# Nanobody edits against ribosomal protein bL33m

The target was the large ribosomal subunit protein bL33m from Pancrustacea.

Target sequence: MRLTNVLFKKVKSKRIMVVLESVVSGHQFNAFRDRLADKLEIIRFDPYIQQESLYRERKKIRSA

Starting nanobody, numbered sequentially along the chain: QVQLQESGGGLVQPGGSLRLSCAASGRTFDDYKMSWFRQAPGKEREFVATALREGGRTFYADSVQGRFTVSRDNAKNTVYLQMNSLKPEDTAVYYCAIFQRDYGGNPEPYWGQGTQVTVSS

A model of the two together, with the target as the first chain:
């Protein structure tokens, strides 16, 4: 592959950006996962309630 | 705006039961969360339980797991907390909260006035 042609080659992303949402407060943040991986559920500090909460994937955002 | 009214608090002996209700009135958005919190004298307000609007899934603080059951009636915008096997440590003002997004960013909390639960011999 020539060096000048590298700039025009599209690379498909295997990763997508998803929205994770606290089940208690609705606080959200974005995370990345592989497109074919299981939906994320994680325990993370929720600043709105000042304790850990379960975050669940709410919706997908287009591939990064 | 939304208004919350808790009810069902009172004095009960250890091992007893109470059922709390919280009714929401006024404007709610589709994406709201309803939760129970409590605050004992001299302590910070702490999470107790929540029921998701969709799917019927519930979540509890470790201190109440297995003793409390949260439920909600989406048609009435009402959440309930069945409290069984009550202990003196459960003595607190119990608050209902709604967290909802007005503008698509951060959720805003709306609190009820609270209902007193006292567990004492």

All structures and outcomes described here were computed, and no affinity was measured.

## E54D and F99Y

The first mutant shortened the binder's E54, a CDR2 residue that grazed target R58. It also added a hydroxyl to F99 in CDR3, which lay against target S25 and I49. Predicted affinity decreased relative to the parent sequence, the best design so far. The mutant could not be placed on the target with confidence, so its contacts were unknown, and the loss could not be assigned to either edit.

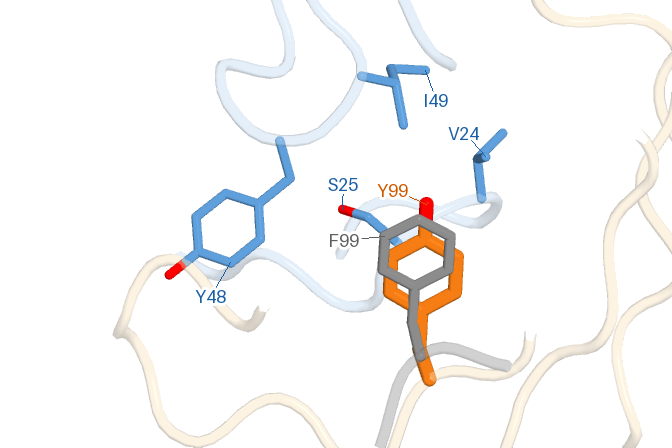
F99Y laid onto the parent's pose near target V24, S25, Y48 and I49, with the old side chain in gray, the new one in orange and target residues in blue. In every panel, a dashed line is a polar contact in that particular model; the description keeps to bonds found in a majority of the models.

## F29L and L52E

The binder's F29, in CDR1, had no lasting contact with the target, whereas L52, in CDR2, rested against target V23. With leucine at 29 and glutamate at 52, the predicted affinity was lowered. No reliable binding geometry emerged. Removing an aromatic ring might have unsettled CDR1, or the new charge might have been poorly accommodated in this sequence, but the pair did not distinguish these possibilities.

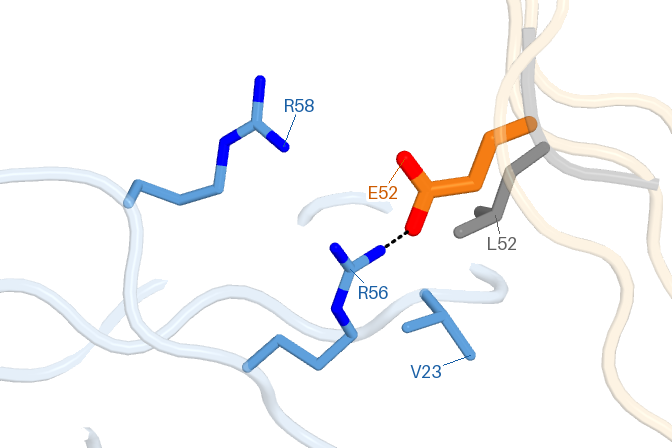
L52E on the binder, with target V23, R56 and R58.

## D31R, S35T and F99L

In CDR1, the binder's D31 formed a salt bridge with target R58 while lying near the like-charged E21, and S35 brushed target V24. F99 met target S25 and I49. The triple mutant was predicted to be affinity-lowering, and its placement was uncertain. Reversing the charge at 31, adding a branch at 35 and removing the ring at 99 were all plausible causes.

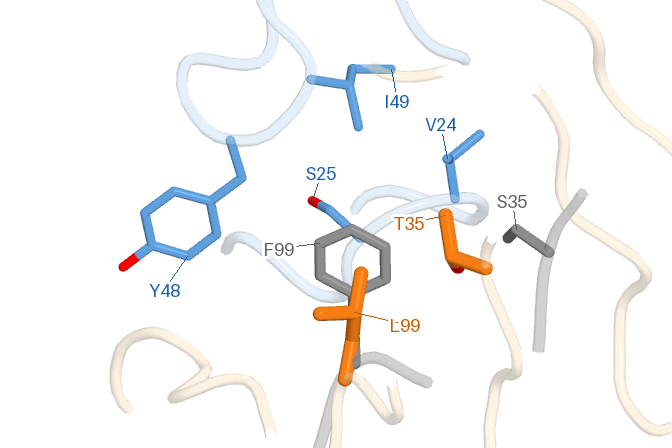
F99L and S35T on the binder, with target V24, S25, Y48 and I49.

## E54D and G55D

This mutant placed aspartates side by side in CDR2, where the binder's E54 had only grazed target R58 and G55 had made no steady contact. It was expected to bind more tightly than the parent sequence.

Both aspartates formed salt bridges with target R56, and the binder's K33 settled against target E21. An arginine spreads its positive charge over a broad guanidinium group that can engage neighbouring carboxylates, which probably favored the acidic loop. The separate contributions were not resolved, and both edits entered the parent sequence.

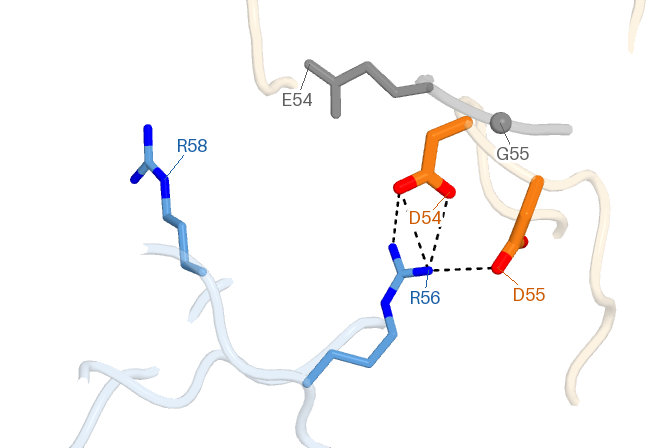
E54D and G55D on the binder, with target R56 and R58.

## L52Y and N106P

The binder's L52 lay against target V23, while N106 in CDR3 now touched target Y48 only lightly. With tyrosine and proline in their places, predicted affinity decreased sharply, and no dependable pose was found. Tyrosine may have been too bulky beside V23. Equally, proline restricts the backbone and may have distorted CDR3 next to the binder's P107, which had met target S25 to H27 and Y48 in the starting design.

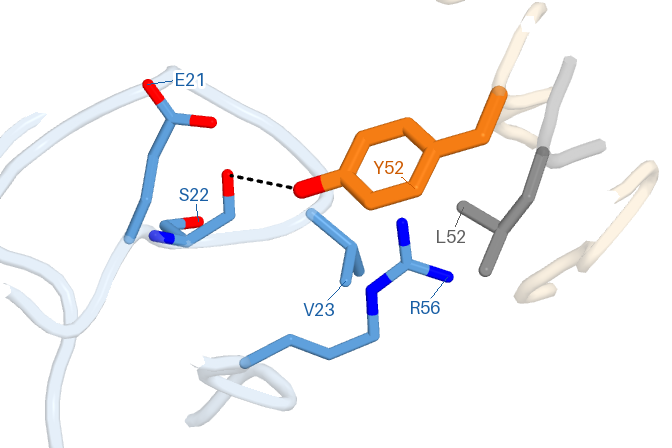
L52Y on the binder, with target E21, S22, V23 and R56.

## F99Y

Here the only edit was a hydroxyl added to the binder's F99, whose ring rested on target S25. Relative to the parent sequence, the modelled affinity was greatly lowered. The complex was too uncertain to reveal a cause. A hydroxyl needs both room and a hydrogen-bond partner, and this particular parent may not have provided them.

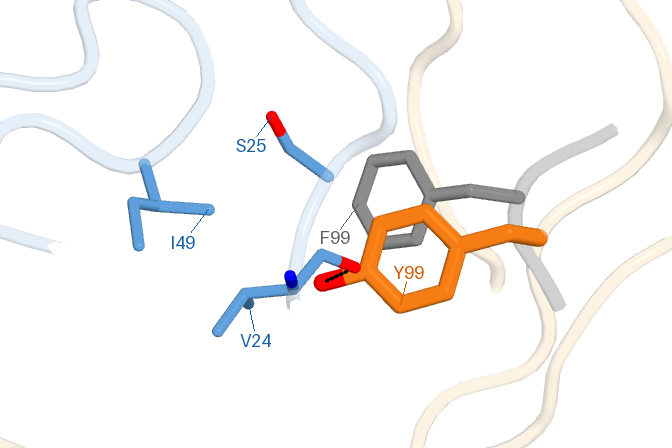
F99Y on the binder, with target V24, S25 and I49.

## R57K

The binder's R57, in CDR2, formed a salt bridge with target E41 but also lay near the positive charge of target R56. Its replacement by lysine was predicted to be affinity-preserving. K57 lost the bridge and remained close to R56, which suggested that the pairing with E41 contributed little overall. The parent sequence kept its arginine.

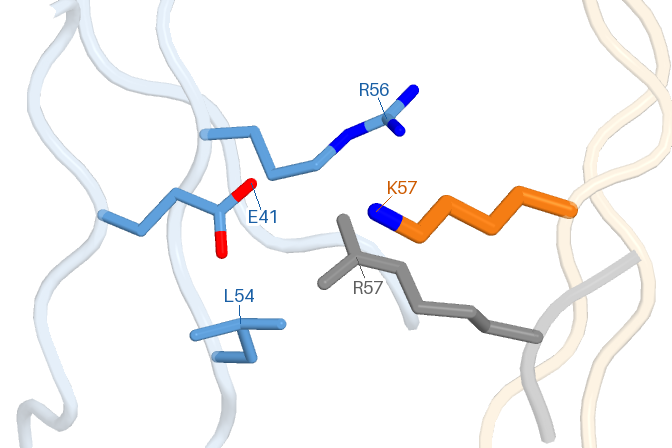
R57K on the binder, with target E41, L54 and R56.

## K33Y and N106G

In CDR1, the binder's K33 lay against target E21, V23 and G26 and formed a salt bridge with E21. N106 made only slight contact with target Y48. The double mutant was expected to bind more weakly, and it had no trustworthy pose. Tyrosine could not reproduce the lysine's charge pairing, a likely cost, although glycine might also have loosened CDR3.

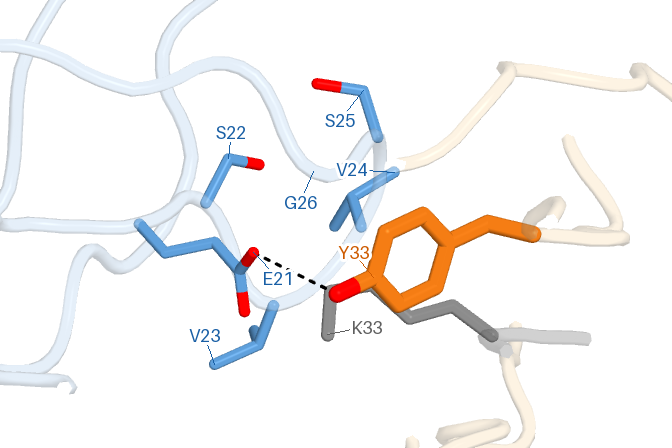
K33Y on the binder, with target E21, S22, V23, V24, S25 and G26.

## S35L and F99K

This mutant enlarged the binder's S35, which skimmed target V24, and put a lysine in place of the F99 ring beside target S25. Computed affinity decreased relative to the parent sequence, and the binding mode was unresolved. Leucine may have crowded the space near V24, or the lysine's charge may have been ill suited to an uncharged patch.

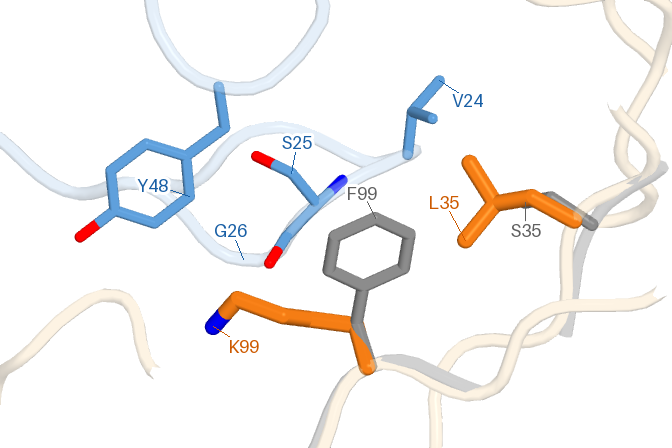
F99K and S35L laid onto the parent's pose, with target V24, S25, G26 and Y48.

## R57M

Methionine removed the charge of the binder's R57, which had paired with target E41 and lain near target R56. The predicted affinity was neither appreciably raised nor lowered.

M57 merely brushed R56. Elsewhere, the binder's F47 lost contact with target Q51, and its D54 lost the salt bridge with R56. Relief from like-charge repulsion may have offset these losses, but together with R57K the result mainly suggested a tolerant position. The edit was not retained.

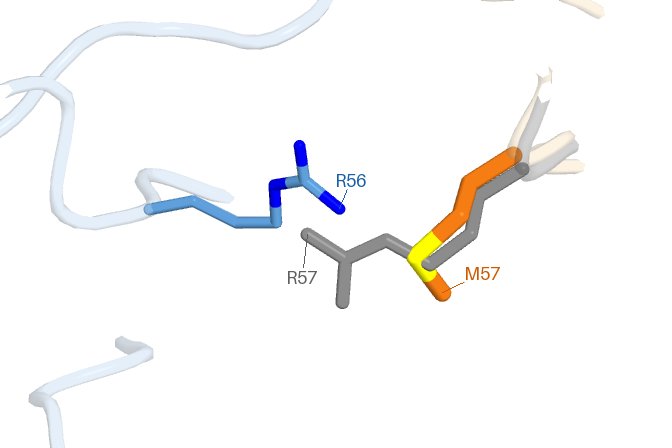
R57M near target R56, with the old binder laid onto the new pose.

## L52G

This edit removed the side chain of the binder's L52, which had covered target V23. It was predicted to be affinity-lowering, and the mutant's position on the target was uncertain. As a single edit, it pointed to the value of a side chain at 52, probably to pack against the valine, though glycine could also have made CDR2 too flexible.

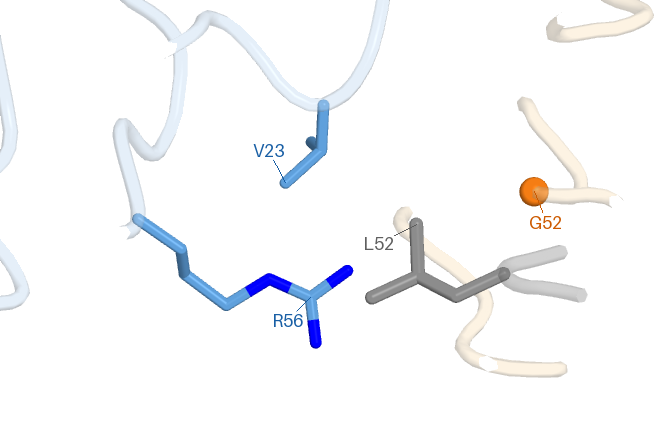
L52G on the binder, with target V23 and R56.

## K33S and D55W

The binder's K33 paired with target E21 and lay against V23 and G26, while its D55 paired with target R56. With serine and tryptophan at these positions, the mutant was expected to bind far more weakly. No credible pose was obtained. Neither replacement could form a salt bridge, so the simultaneous loss of charge pairing from CDR1 and CDR2 was a reasonable explanation, with the bulk of tryptophan a possible further burden.

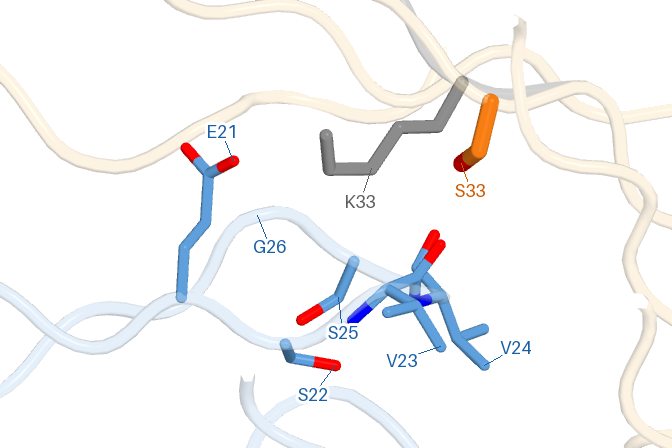
K33S laid onto the parent's pose, with target E21, S22, V23, V24, S25 and G26.

## T28I, L52E and F99Y

The binder's T28, in CDR1, had no steady target contact, while L52 rested on target V23 and F99 on target S25. With all three replaced, predicted affinity increased greatly relative to the parent sequence.

E52 kept the contact with V23 and added a salt bridge with target R56, as the binder's D54 lost its own. Glutamate seemed suited to both tasks, with methylene groups to meet the valine and a carboxylate to reach the arginine. Y99 stayed against S25, and I28 remained without a steady partner. The binder's T50 and R57 also came to rest against target V23 and R56, respectively.

Yet F99Y had been strongly unfavorable alone in the same parent, and L52E had fared poorly alongside F29L before the CDR2 aspartates were present. The gain thus appeared to depend on the combination, in a way the contacts did not fully explain. All three edits were carried forward.

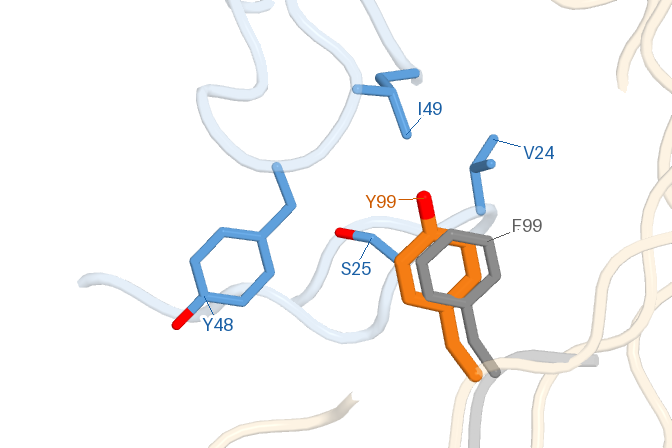
F99Y on the binder, with target V24, S25, Y48 and I49.

## G104Y

The binder's G104, in CDR3, had no persistent contact with the target. With tyrosine there, the modelled affinity was raised.

Y104 made no steady contact either, but the binder's P107 gained one with target H27. The binder's D31 lost both its salt bridge with target R58 and its proximity to target E21, and its R101 no longer lay near the like-charged R58. The effect was presumably indirect, perhaps because replacing glycine limited the shapes available to the loop. Y104 joined the parent sequence.

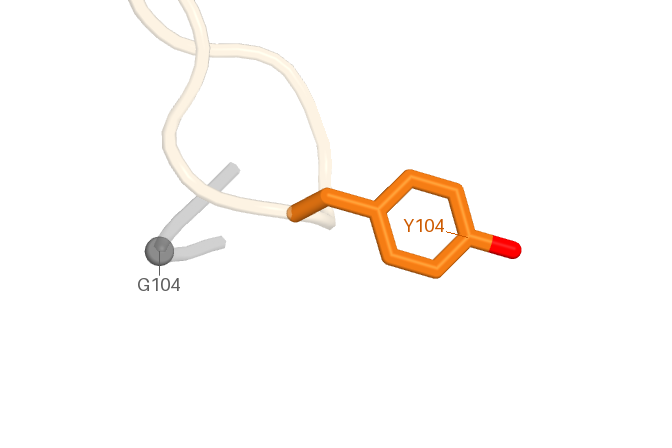
G104Y with the old binder laid onto the new pose, where no target residue was close enough to be drawn.

## D55M

This edit put a neutral side chain in place of the binder's D55, which formed a salt bridge with target R56. It was predicted to be affinity-lowering. M55 only grazed the arginine, and a new contact between the binder's K33 and target S25 did not compensate. The carboxylate at 55 therefore seemed useful even with E52 already engaging R56.

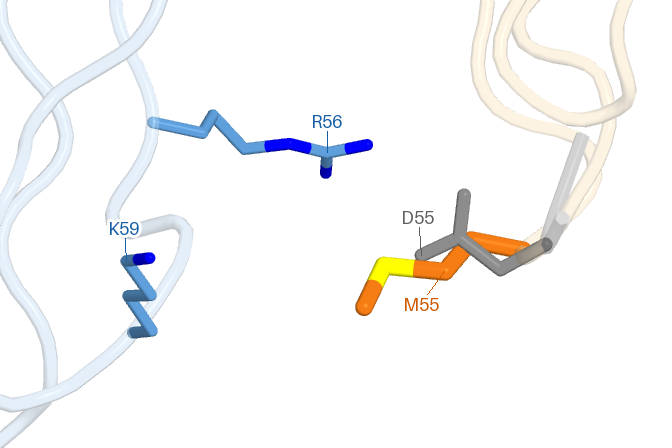
D55M on the binder, with target R56 and K59.

## T50I and Y99R

The binder's T50, in CDR2, lay against target V23, and its Y99 against target S25 and I49. With isoleucine and arginine substituted, the mutant was expected to bind much more weakly, and it could not be positioned reliably. As with F99K, a positive charge at 99 may have suited this neutral surface poorly. Both mutants carried a second edit, however, and here isoleucine could have crowded V23.

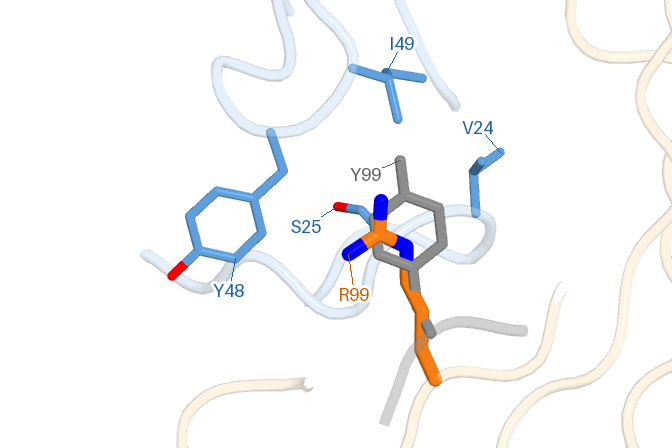
Y99R on the binder, with target V24, S25, Y48 and I49.

## D102N

The binder's D102, in CDR3, had no stable partner on the target. When it became asparagine, predicted affinity roughly matched that of the parent sequence. N102 also stayed free of steady contact, and the binder's F59 lost its contact with target I43 at no evident cost. The charge at 102 appeared unimportant, and the edit was not adopted.

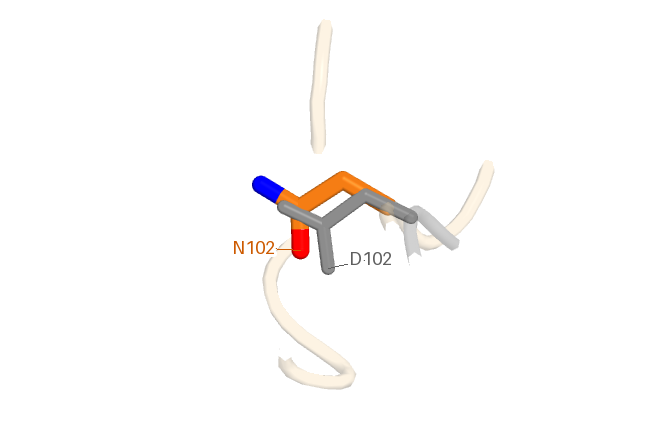
D102N on the binder, with no target residue close enough to be drawn.

## The resulting design

The best design carried T28I, L52E, E54D, G55D, F99Y and G104Y. It was predicted to bind far more tightly than the starting nanobody, although its modelled interface was only moderately confident.

Final sequence: QVQLQESGGGLVQPGGSLRLSCAASGRIFDDYKMSWFRQAPGKEREFVATAERDDGRTFYADSVQGRFTVSRDNAKNTVYLQMNSLKPEDTAVYYCAIYQRDYYGNPEPYWGQGTQVTVSS

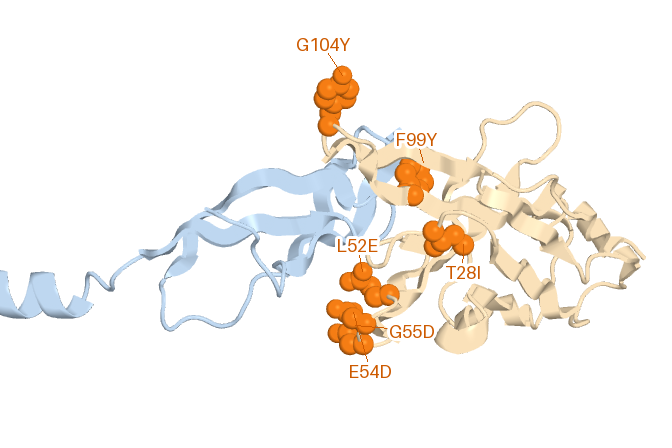
The whole final complex, with the target in pale blue, the binder in pale orange and side chains that differ from the start as orange spheres.

## What the target asked of a binder

The predictions favored a largely uncharged contact surface flanked by complementary charges. The binder's T50 and F59 covered target V23, with F59 extending to I43, S53 and L54. Framework residues F37 and F47 met target V24, and F37 also reached I49. Y99 lay against target S25 and I49, and P107 against S25, H27 and Y48. Most of these binder residues were never varied, so their roles rested on the modelled structure.

Target R56 was best served by acidic side chains in CDR2, most clearly aspartate at 55, along with a glutamate at 52 that also packed against V23. Target E21 was met by the binder's basic K33 and R101, and both mutants that replaced K33 fared poorly, though each had another edit. Position 99 appeared to prefer an aromatic ring, with tyrosine favored only in company with T28I and L52E. Tyrosine at 104 helped without steady target contact, while 57 and 102 tolerated the replacements tried.

The predictions argued against removing the side chain at 52 or neutralizing 55. Less certainly, because the edits came in combinations, they also disfavored a positive charge at 99 and extra bulk at 35, 50 or 52, close to target V23 and V24.